The target is a nuclear transport factor 2 family protein from Bacteroidota.

Target sequence: MKKLLKVLVCLISFISSSQEAEHFKTSDFNVAIFPAEYEDLLPPNRFTPSHEQVITAEKVLKTKLEKLNYLLTNQSSSPVIHKNLNKYLRQYFGYINEKGQHILLINCFWKNADQSDKKYWLNGRISVLDGGSFYWNVKYNLDTGELFDLEVNGYA

Starting minibinder sequence: MPLGPGDVLDVEEEDAYDKETLEPLTSFTISIRPKDSDNPVLEIYIFFDKDGKIVDVPIIDLQ

The predicted pose of the binder on its target:
Amino acid sequence: MKKLLKVLVCLISFISSSQEAEHFKTSDFNVAIFPAEYEDLLPPNRFTPSHEQVITAEKVLKTKLEKLNYLLTNQSSSPVIHKNLNKYLRQYFGYINEKGQHILLINCFWKNADQSDKKYWLNGRISVLDGGSFYWNVKYNLDTGELFDLEVNGYA
Amino acid sequence: MPLGPGDVLDVEEEDAYDKETLEPLTSFTISIRPKDSDNPVLEIYIFFDKDGKIVDVPIIDLQ
């Protein structure tokens, strides 16, 4: 099976139907939910985020991201992320940490970026070396309610 | 950027969900862009239920 895949062209991941993200769109957000089977540079103990978990995390983003983003890192010449949440697509990945806590990794990118075509962002984690605040990620602990580990891309 | 005679209108229909009930919705995204740009200057999001009623107030997103 693996040998029949177009690995050379789509070196994005071992793309299979079981690893493709679920598109979950509401009036408040536009997200890709990646299944536990999706393999990338993620901790090994995985789970598939539920709709309810995504909704909870999105509410926390709306209310708590500004405080976490107080330094405005890499946002002087690109968007202030907490003021522009509606302009980002999100990729959700679930994993369980060493304490047994359920963590959501939320990978965010500007909705008009080249990668916003569904064949790209539903099929692999978007990772760019630069681009400033058009690309950022944050973690949410479902067990503690803590938003943490905000990372905003730098510039080359 | 104001709309002009050279602007292109794109419409995309997608599956969506009600944020409160999780009931299936249909979303329409109406994008208006200059003919020489891939980037819209205006996007309008409209959500319909299965009976064809608008569920949420249309969302207007300026570039």

All structures and outcomes described here are computed predictions that have not been checked by experiment.

The first mutant, F47L/D56Y, is predicted to destabilize the complex severely. In the starting binder, Phe47 on strand 3 rests against target Thr26 and Ser27, while Asp56 on strand 4 grazes the same serine. The mutant has no reliable bound arrangement. Shrinking one side chain while enlarging the other may spoil the fit around that serine. The starting sequence remains the working design.

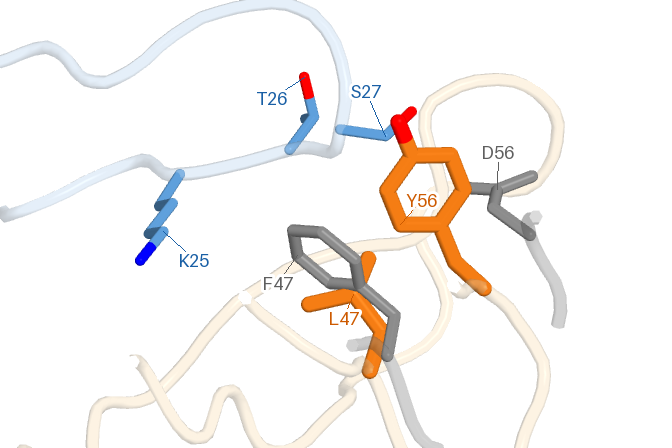
F47L/D56Y beside target Lys25, Thr26 and Ser27, with old side chains in gray, new ones in orange and target residues in blue. Only one of the repeated predictions is pictured each time, with dashes for its possible hydrogen bonds; the text follows the consensus of the predictions, so the two can differ.

With F47Y/D61P, predicted binding is essentially unchanged. Binder Tyr47 preserves the ring's packing, extends it to target Lys25 and hydrogen-bonds to the backbone of target Thr26. On strand 4, proline removes the salt bridge from binder Asp61 to target Lys111 and only brushes target Lys87. These gains and losses may cancel, and neither mutation is kept.

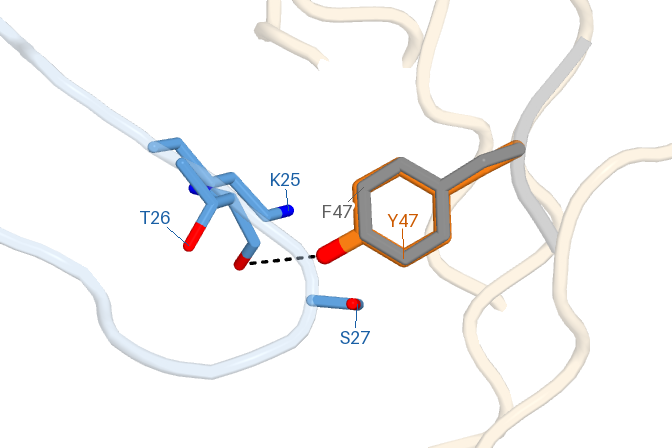
F47Y with target Lys25, Thr26 and Ser27.

E14Y/D61Q is expected to reduce affinity. Binder Glu14, on strand 1, forms salt bridges with target Lys25 and Lys118, whereas tyrosine lies against target His23 and Lys118. Binder Gln61 exchanges the bridge to target Lys111 for a backbone hydrogen bond with target Lys87. Removing acids from a lysine-rich interface probably costs more than the new contacts return.

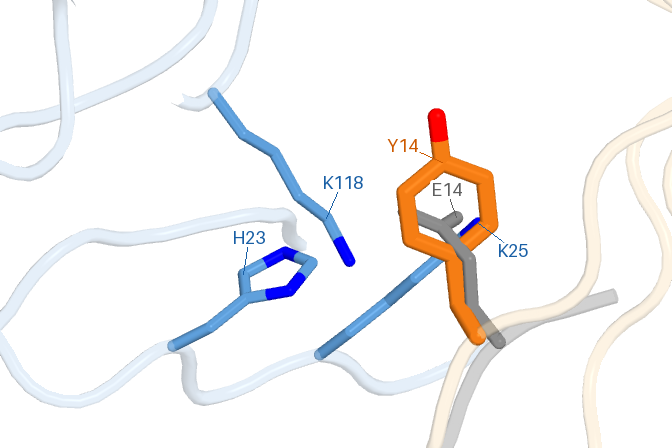
E14Y near target His23, Lys25 and Lys118.

D10E leaves predicted binding about the same. Neither aspartate nor the longer glutamate makes a lasting target contact from this strand 1 position, and the charge is conserved. The working design retains Asp10.

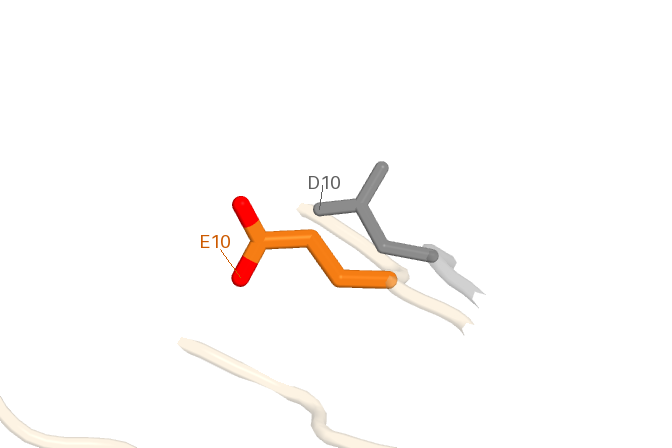
D10E, with no target residue near enough to draw.

For D15H, predicted binding is again unchanged. Both side chains, on binder strand 1, only skim target Lys25. Neighbors along a strand generally point to opposite faces, which may explain why an acid is dispensable right beside the salt-bridging Glu14 of the binder. The mutation is not adopted.

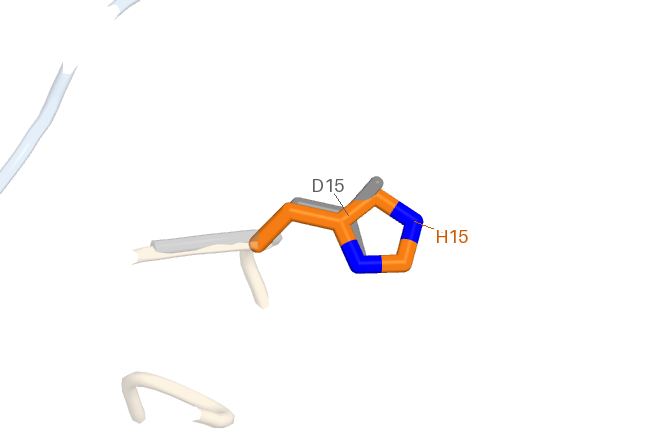
D15H, with no target residue within drawing distance.

E14D/Y45E is predicted to stabilize the complex. The binder's shorter Asp14 still bridges target Lys25 and Lys118. On strand 3, the hydrogen bond from binder Tyr45 to target Lys111 gives way to a salt bridge from Glu45 to target Lys25. Extra negative charge around that lysine plausibly helps, although the effects of the two mutations cannot be separated. This mutant becomes the working design.

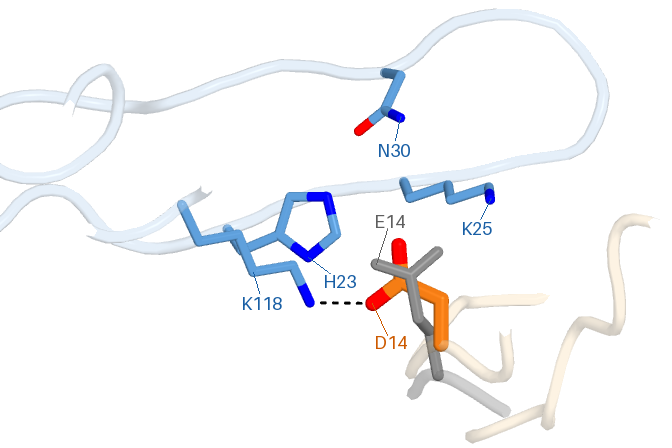
E14D among target His23, Lys25, Asn30 and Lys118.

When K19R/E45K is introduced, predicted binding is reduced. Lys19, in a binder loop, forms a salt bridge with target Asp28; arginine touches that residue without the bridge and hydrogen-bonds to target Ser27. Binder Lys45 loses the pairing with target Lys25 and brings a positive charge near target Lys111, while binder Asp61 loses a bridge to target Lys87. Weaker attraction and added repulsion are the likely causes.

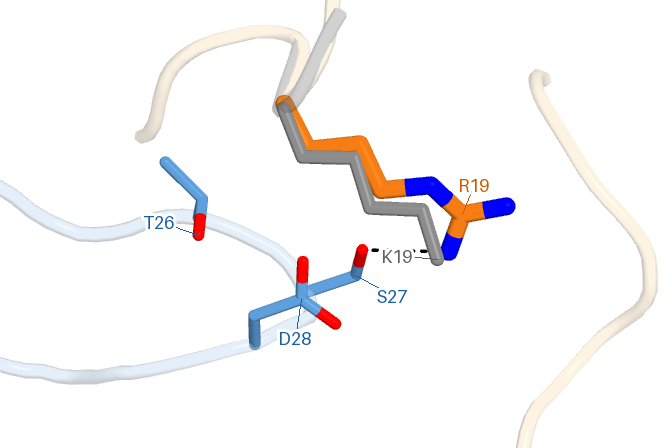
K19R alongside target Thr26, Ser27 and Asp28.

G6D/E20D is expected to enhance affinity. Both positions lie in binder loops, and neither steadily contacts the target before or after mutation, so direct contacts do not explain the gain. Elsewhere, binder Thr29 gains a hydrogen bond to target Lys25, binder Pro40 meets target Asn112, and binder Glu45 adds a bridge to target Lys111. Bridges from binder Lys19 and Asp61 are lost. The added negative charge or a shift in loop shape may act indirectly. Both mutations enter the working design.

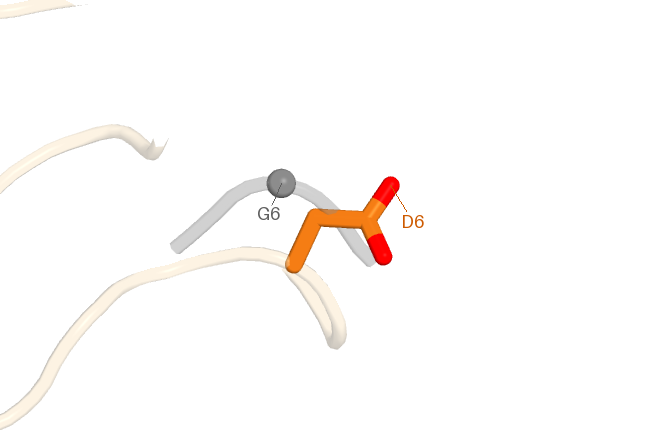
G6D, with the old binder overlaid on the new pose and no target residue close enough to show.

D14V/D56P is expected to reduce affinity sharply. Binder Val14 still contacts target His23 and Lys25, but cannot form the salt bridges to target Lys25 and Lys118. Binder Asp56 by now packs against and hydrogen-bonds to target Ser27, and proline does neither. Losing these polar contacts probably matters, and proline, which lacks a backbone NH, may also distort strand 4.

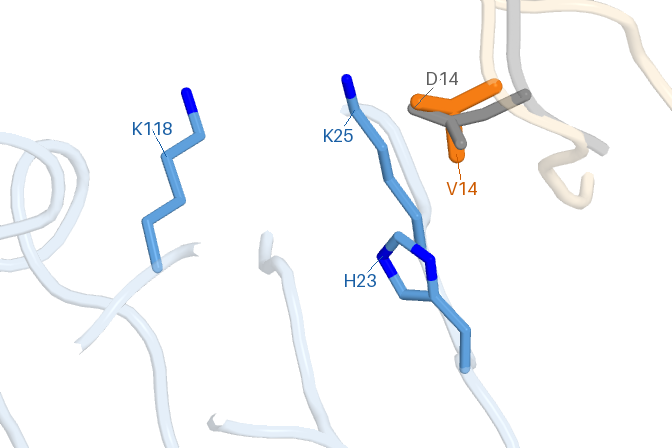
D14V with target His23, Lys25 and Lys118.

Y17P/S27V is predicted to destabilize the complex greatly. On binder strand 1, Tyr17 lays its ring against target Phe24 and pairs its backbone with that of target Lys25. The binder's own Ser27, on strand 2, hydrogen-bonds to the same lysine. The mutant cannot be placed with confidence, plausibly because proline disrupts the backbone pairing and valine has no hydroxyl to offer.

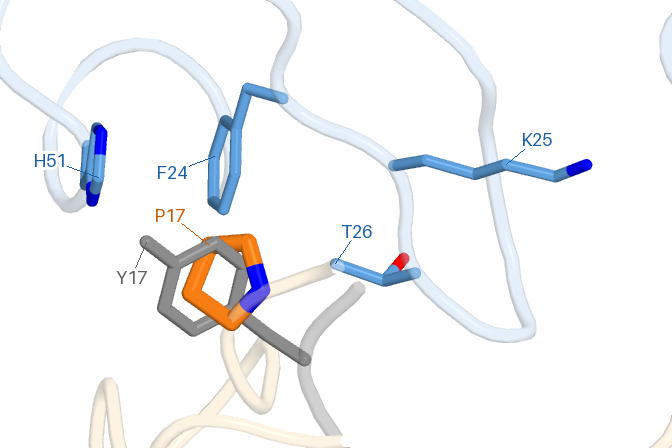
Y17P near target Phe24, Lys25, Thr26 and His51.

With D14A/L22V, predicted binding is strongly reduced. Binder Ala14 has no persistent target contact, so the aspartate's salt bridges and packing are gone. On strand 2, binder Leu22 spans target Phe24 and the helix residue Ile55, while the shorter valine reaches only Phe24. The mutant thus appears to weaken a charged site and a hydrophobic one together.

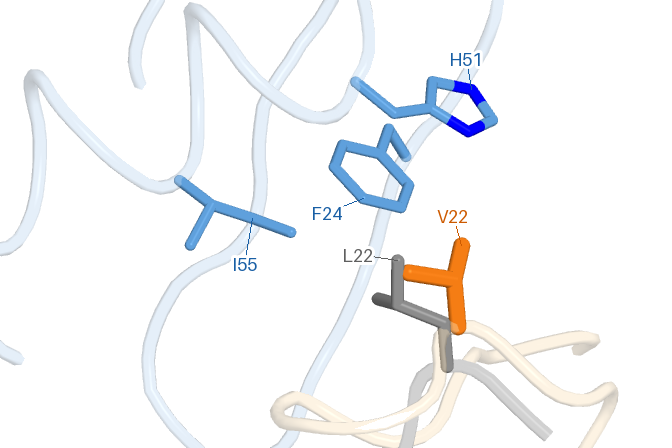
L22V facing target Phe24, His51 and Ile55.

The single mutation L22F is expected to reduce affinity. Phenylalanine contacts target Phe24 and Ile55 just as leucine does, but elsewhere binder Thr29, Glu45 and Ile60 lose their respective contacts with target Lys25, Lys111 and Lys87. The larger ring may shift how the binder sits, suggesting that this patch selects for size as well as hydrophobicity.

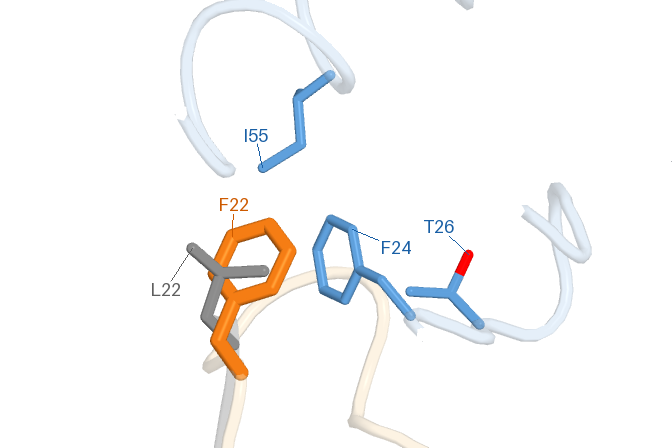
L22F beside target Phe24, Thr26 and Ile55.

D14Y/L62R is predicted to destabilize the complex substantially. Binder Tyr14 lies against target His23, Lys25 and Lys118 but offers the lysines no opposite charge. Near the binder's C terminus, Leu62 nestles against target Lys87, Trp110 and Lys111; arginine loses the tryptophan and puts a positive charge near Lys111. Both mutations make the binder less negative next to target lysines, which is probably unfavorable.

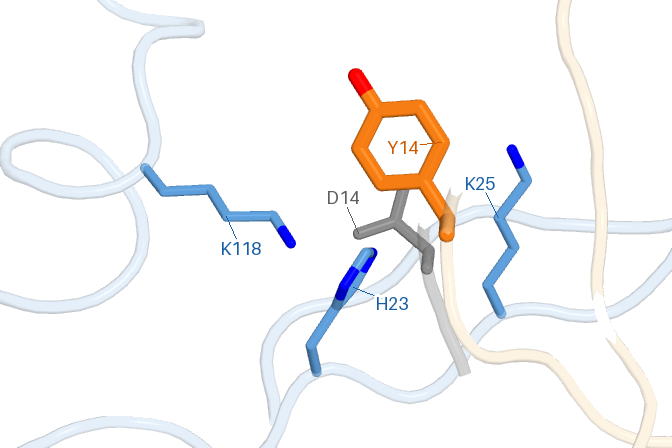
D14Y among target His23, Lys25 and Lys118.

For N39T/E43D, predicted binding is reduced. The binder's loop residue Asn39 hydrogen-bonds to the backbone of target Ala113, whereas threonine merely grazes target Asn112. On strand 3, binder Asp43 preserves the glutamate's bridge to target Lys111, but that lysine now pairs with binder Asp61 in place of Glu45. The lost hydrogen bond, the shorter acid or both may be responsible.

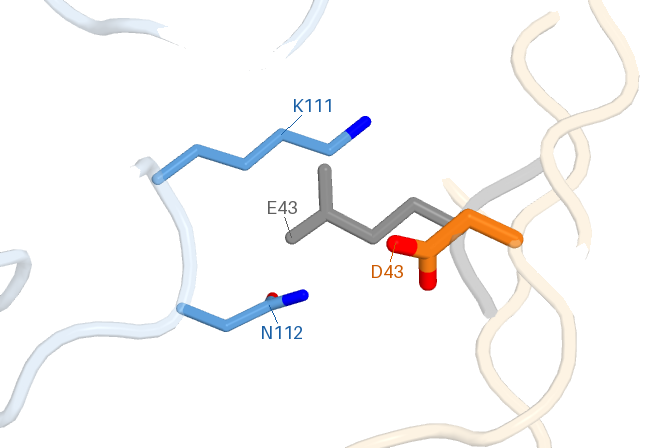
E43D next to target Lys111 and Asn112.

A16D/L22V is expected to reduce affinity by a wide margin. In the working design, Ala16 on strand 1 sits against target Lys25, and Leu22 covers target Phe24 and Ile55. No dependable pose emerges for the mutant, so its contacts are unknown. Valine may again be too short, and aspartate may fit poorly where a methyl group sits, despite the nearby positive charge.

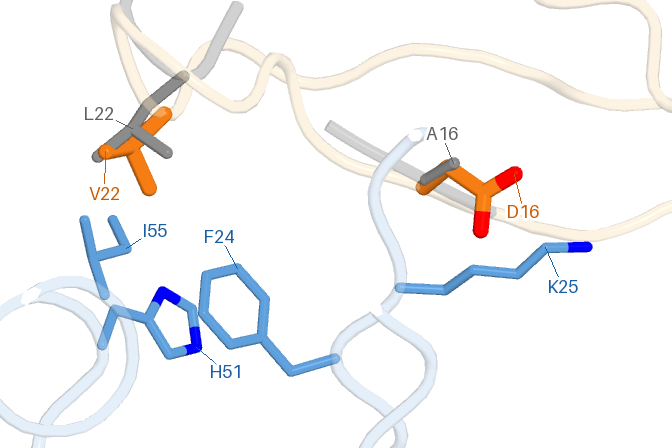
A16D/L22V with target Phe24, Lys25, His51 and Ile55.

With D14V/Y17P, predicted binding is greatly reduced. The mutations remove the binder acid that bridges target Lys25 and Lys118 and put proline where strand 1 pairs with the target backbone. The bound arrangement becomes uncertain, as in the other mutant containing Y17P. This is consistent with an important backbone pairing, although neither mutant tests the proline alone.

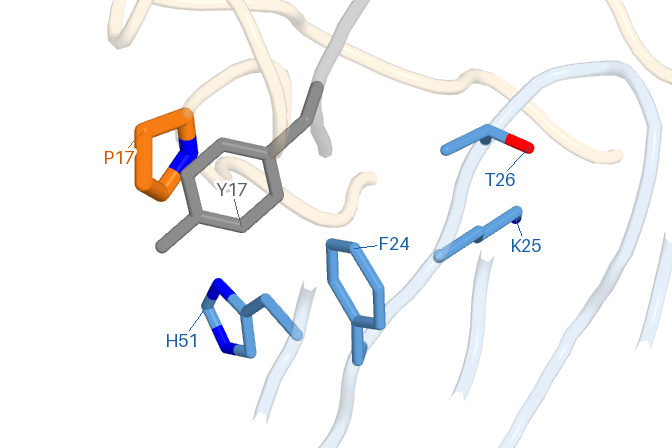
Y17P overlaid on the earlier design's pose, with target Phe24, Lys25, Thr26 and His51.

L62F is predicted to destabilize the complex. Where binder Leu62 contacts target Lys87, Trp110 and Lys111, phenylalanine finds no steady partner. Binder Thr29 also loses its hydrogen bond to target Lys25, and binder Glu45 its bridge to target Lys111. A rigid, flat ring may not fit the surface that accommodates leucine.

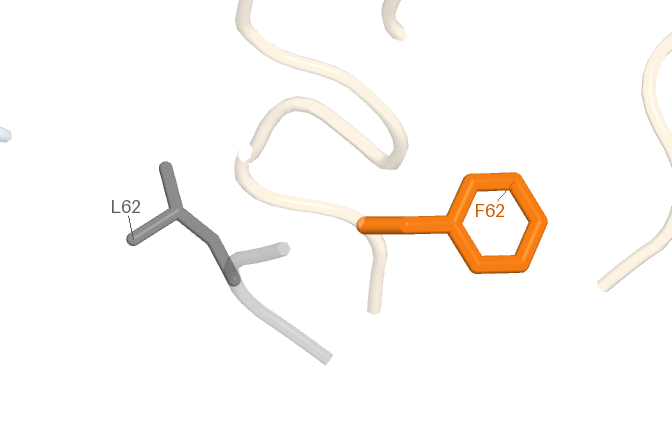
L62F, with the old binder superimposed on the new pose and no target residue near enough to draw.

P58V is expected to enhance affinity. On binder strand 4, Pro58 scarcely reaches target Ser27, whereas valine packs against it. Valine also favors strand geometry and restores a backbone NH, so the gain may reflect both closer packing and a more regular strand. The mutation joins the working design.

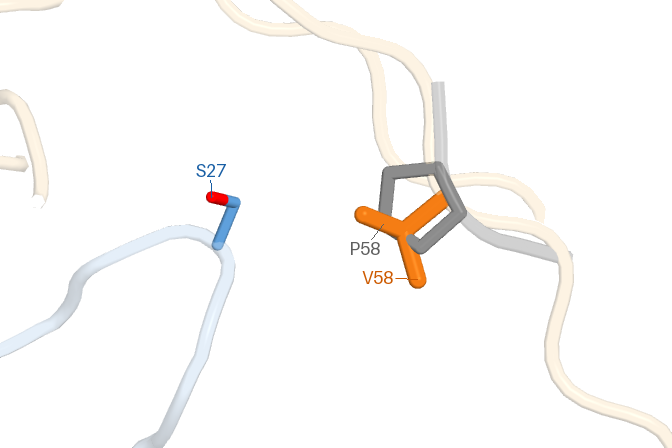
P58V beside target Ser27.

Y17E/D56F is predicted to destabilize the complex severely. Binder Tyr17 now rests on target Phe24 and His51 while keeping its backbone bond to target Lys25, and binder Asp56 hydrogen-bonds to target Ser27. The mutant yields no trustworthy pose. It puts a charge at an aromatic contact and an aromatic ring at a polar contact, and either mismatch could be to blame.

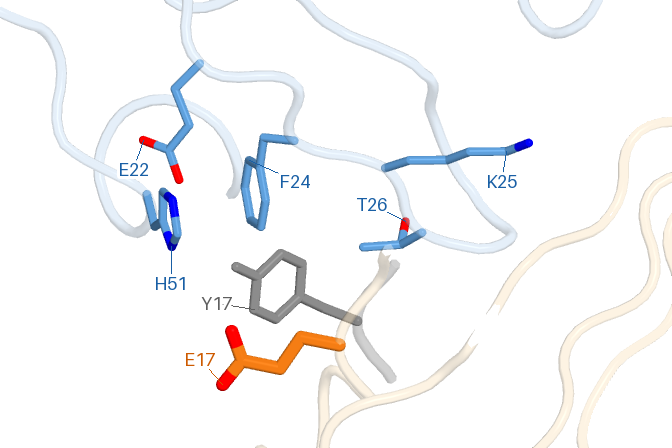
Y17E overlaid on the earlier design's pose, with target Glu22, Phe24, Lys25, Thr26 and His51.

The best design overall carries G6D/E14D/E20D/Y45E/P58V. Its predicted binding is greatly improved over the start, and its interface is modelled with confidence.

Final sequence: MPLGPDDVLDVEEDDAYDKDTLEPLTSFTISIRPKDSDNPVLEIEIFFDKDGKIVDVVIIDLQ

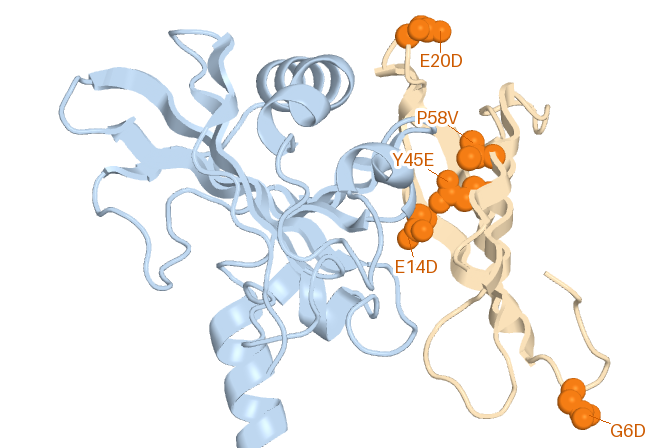
The whole final complex, with the target in pale blue, the binder in pale orange and side chains that differ from the start as orange spheres.

The predictions favor a binder that pairs a strand with the target backbone at Lys25 and meets the surrounding lysines with acids. Binder Asp14 bridges target Lys25 and Lys118, and binder Glu45 bridges target Lys25 and Lys111, supported by binder Glu12 and Glu43. The hydroxyl-bearing Ser27 and Thr29 of the binder add hydrogen bonds to target Lys25. Every mutant lacking an acid at binder position 14 has lower predicted affinity, though each also carries a second mutation.

Around these charges, the predictions favor closely fitted side chains: an aromatic ring at binder position 17 against target Phe24 and His51, leucine at 22 against target Phe24 and Ile55, and leucine at 62 against target Lys87 and Trp110. Target Ser27 is well served by an aromatic residue at binder position 47, aspartate at 56 and valine at 58. The substitutions tried at binder positions 10 and 15 make little difference, while the aspartates at 6 and 20 are favored as a pair without steadily touching the target.

The clearest changes to avoid are phenylalanine at binder position 22 or 62, each predicted to weaken binding on its own. Paired mutations also argue, less specifically, against positive charge near target Lys111, proline at binder positions 17 and 56, bulky rings at 56, and shortening the binder's Leu22 to valine.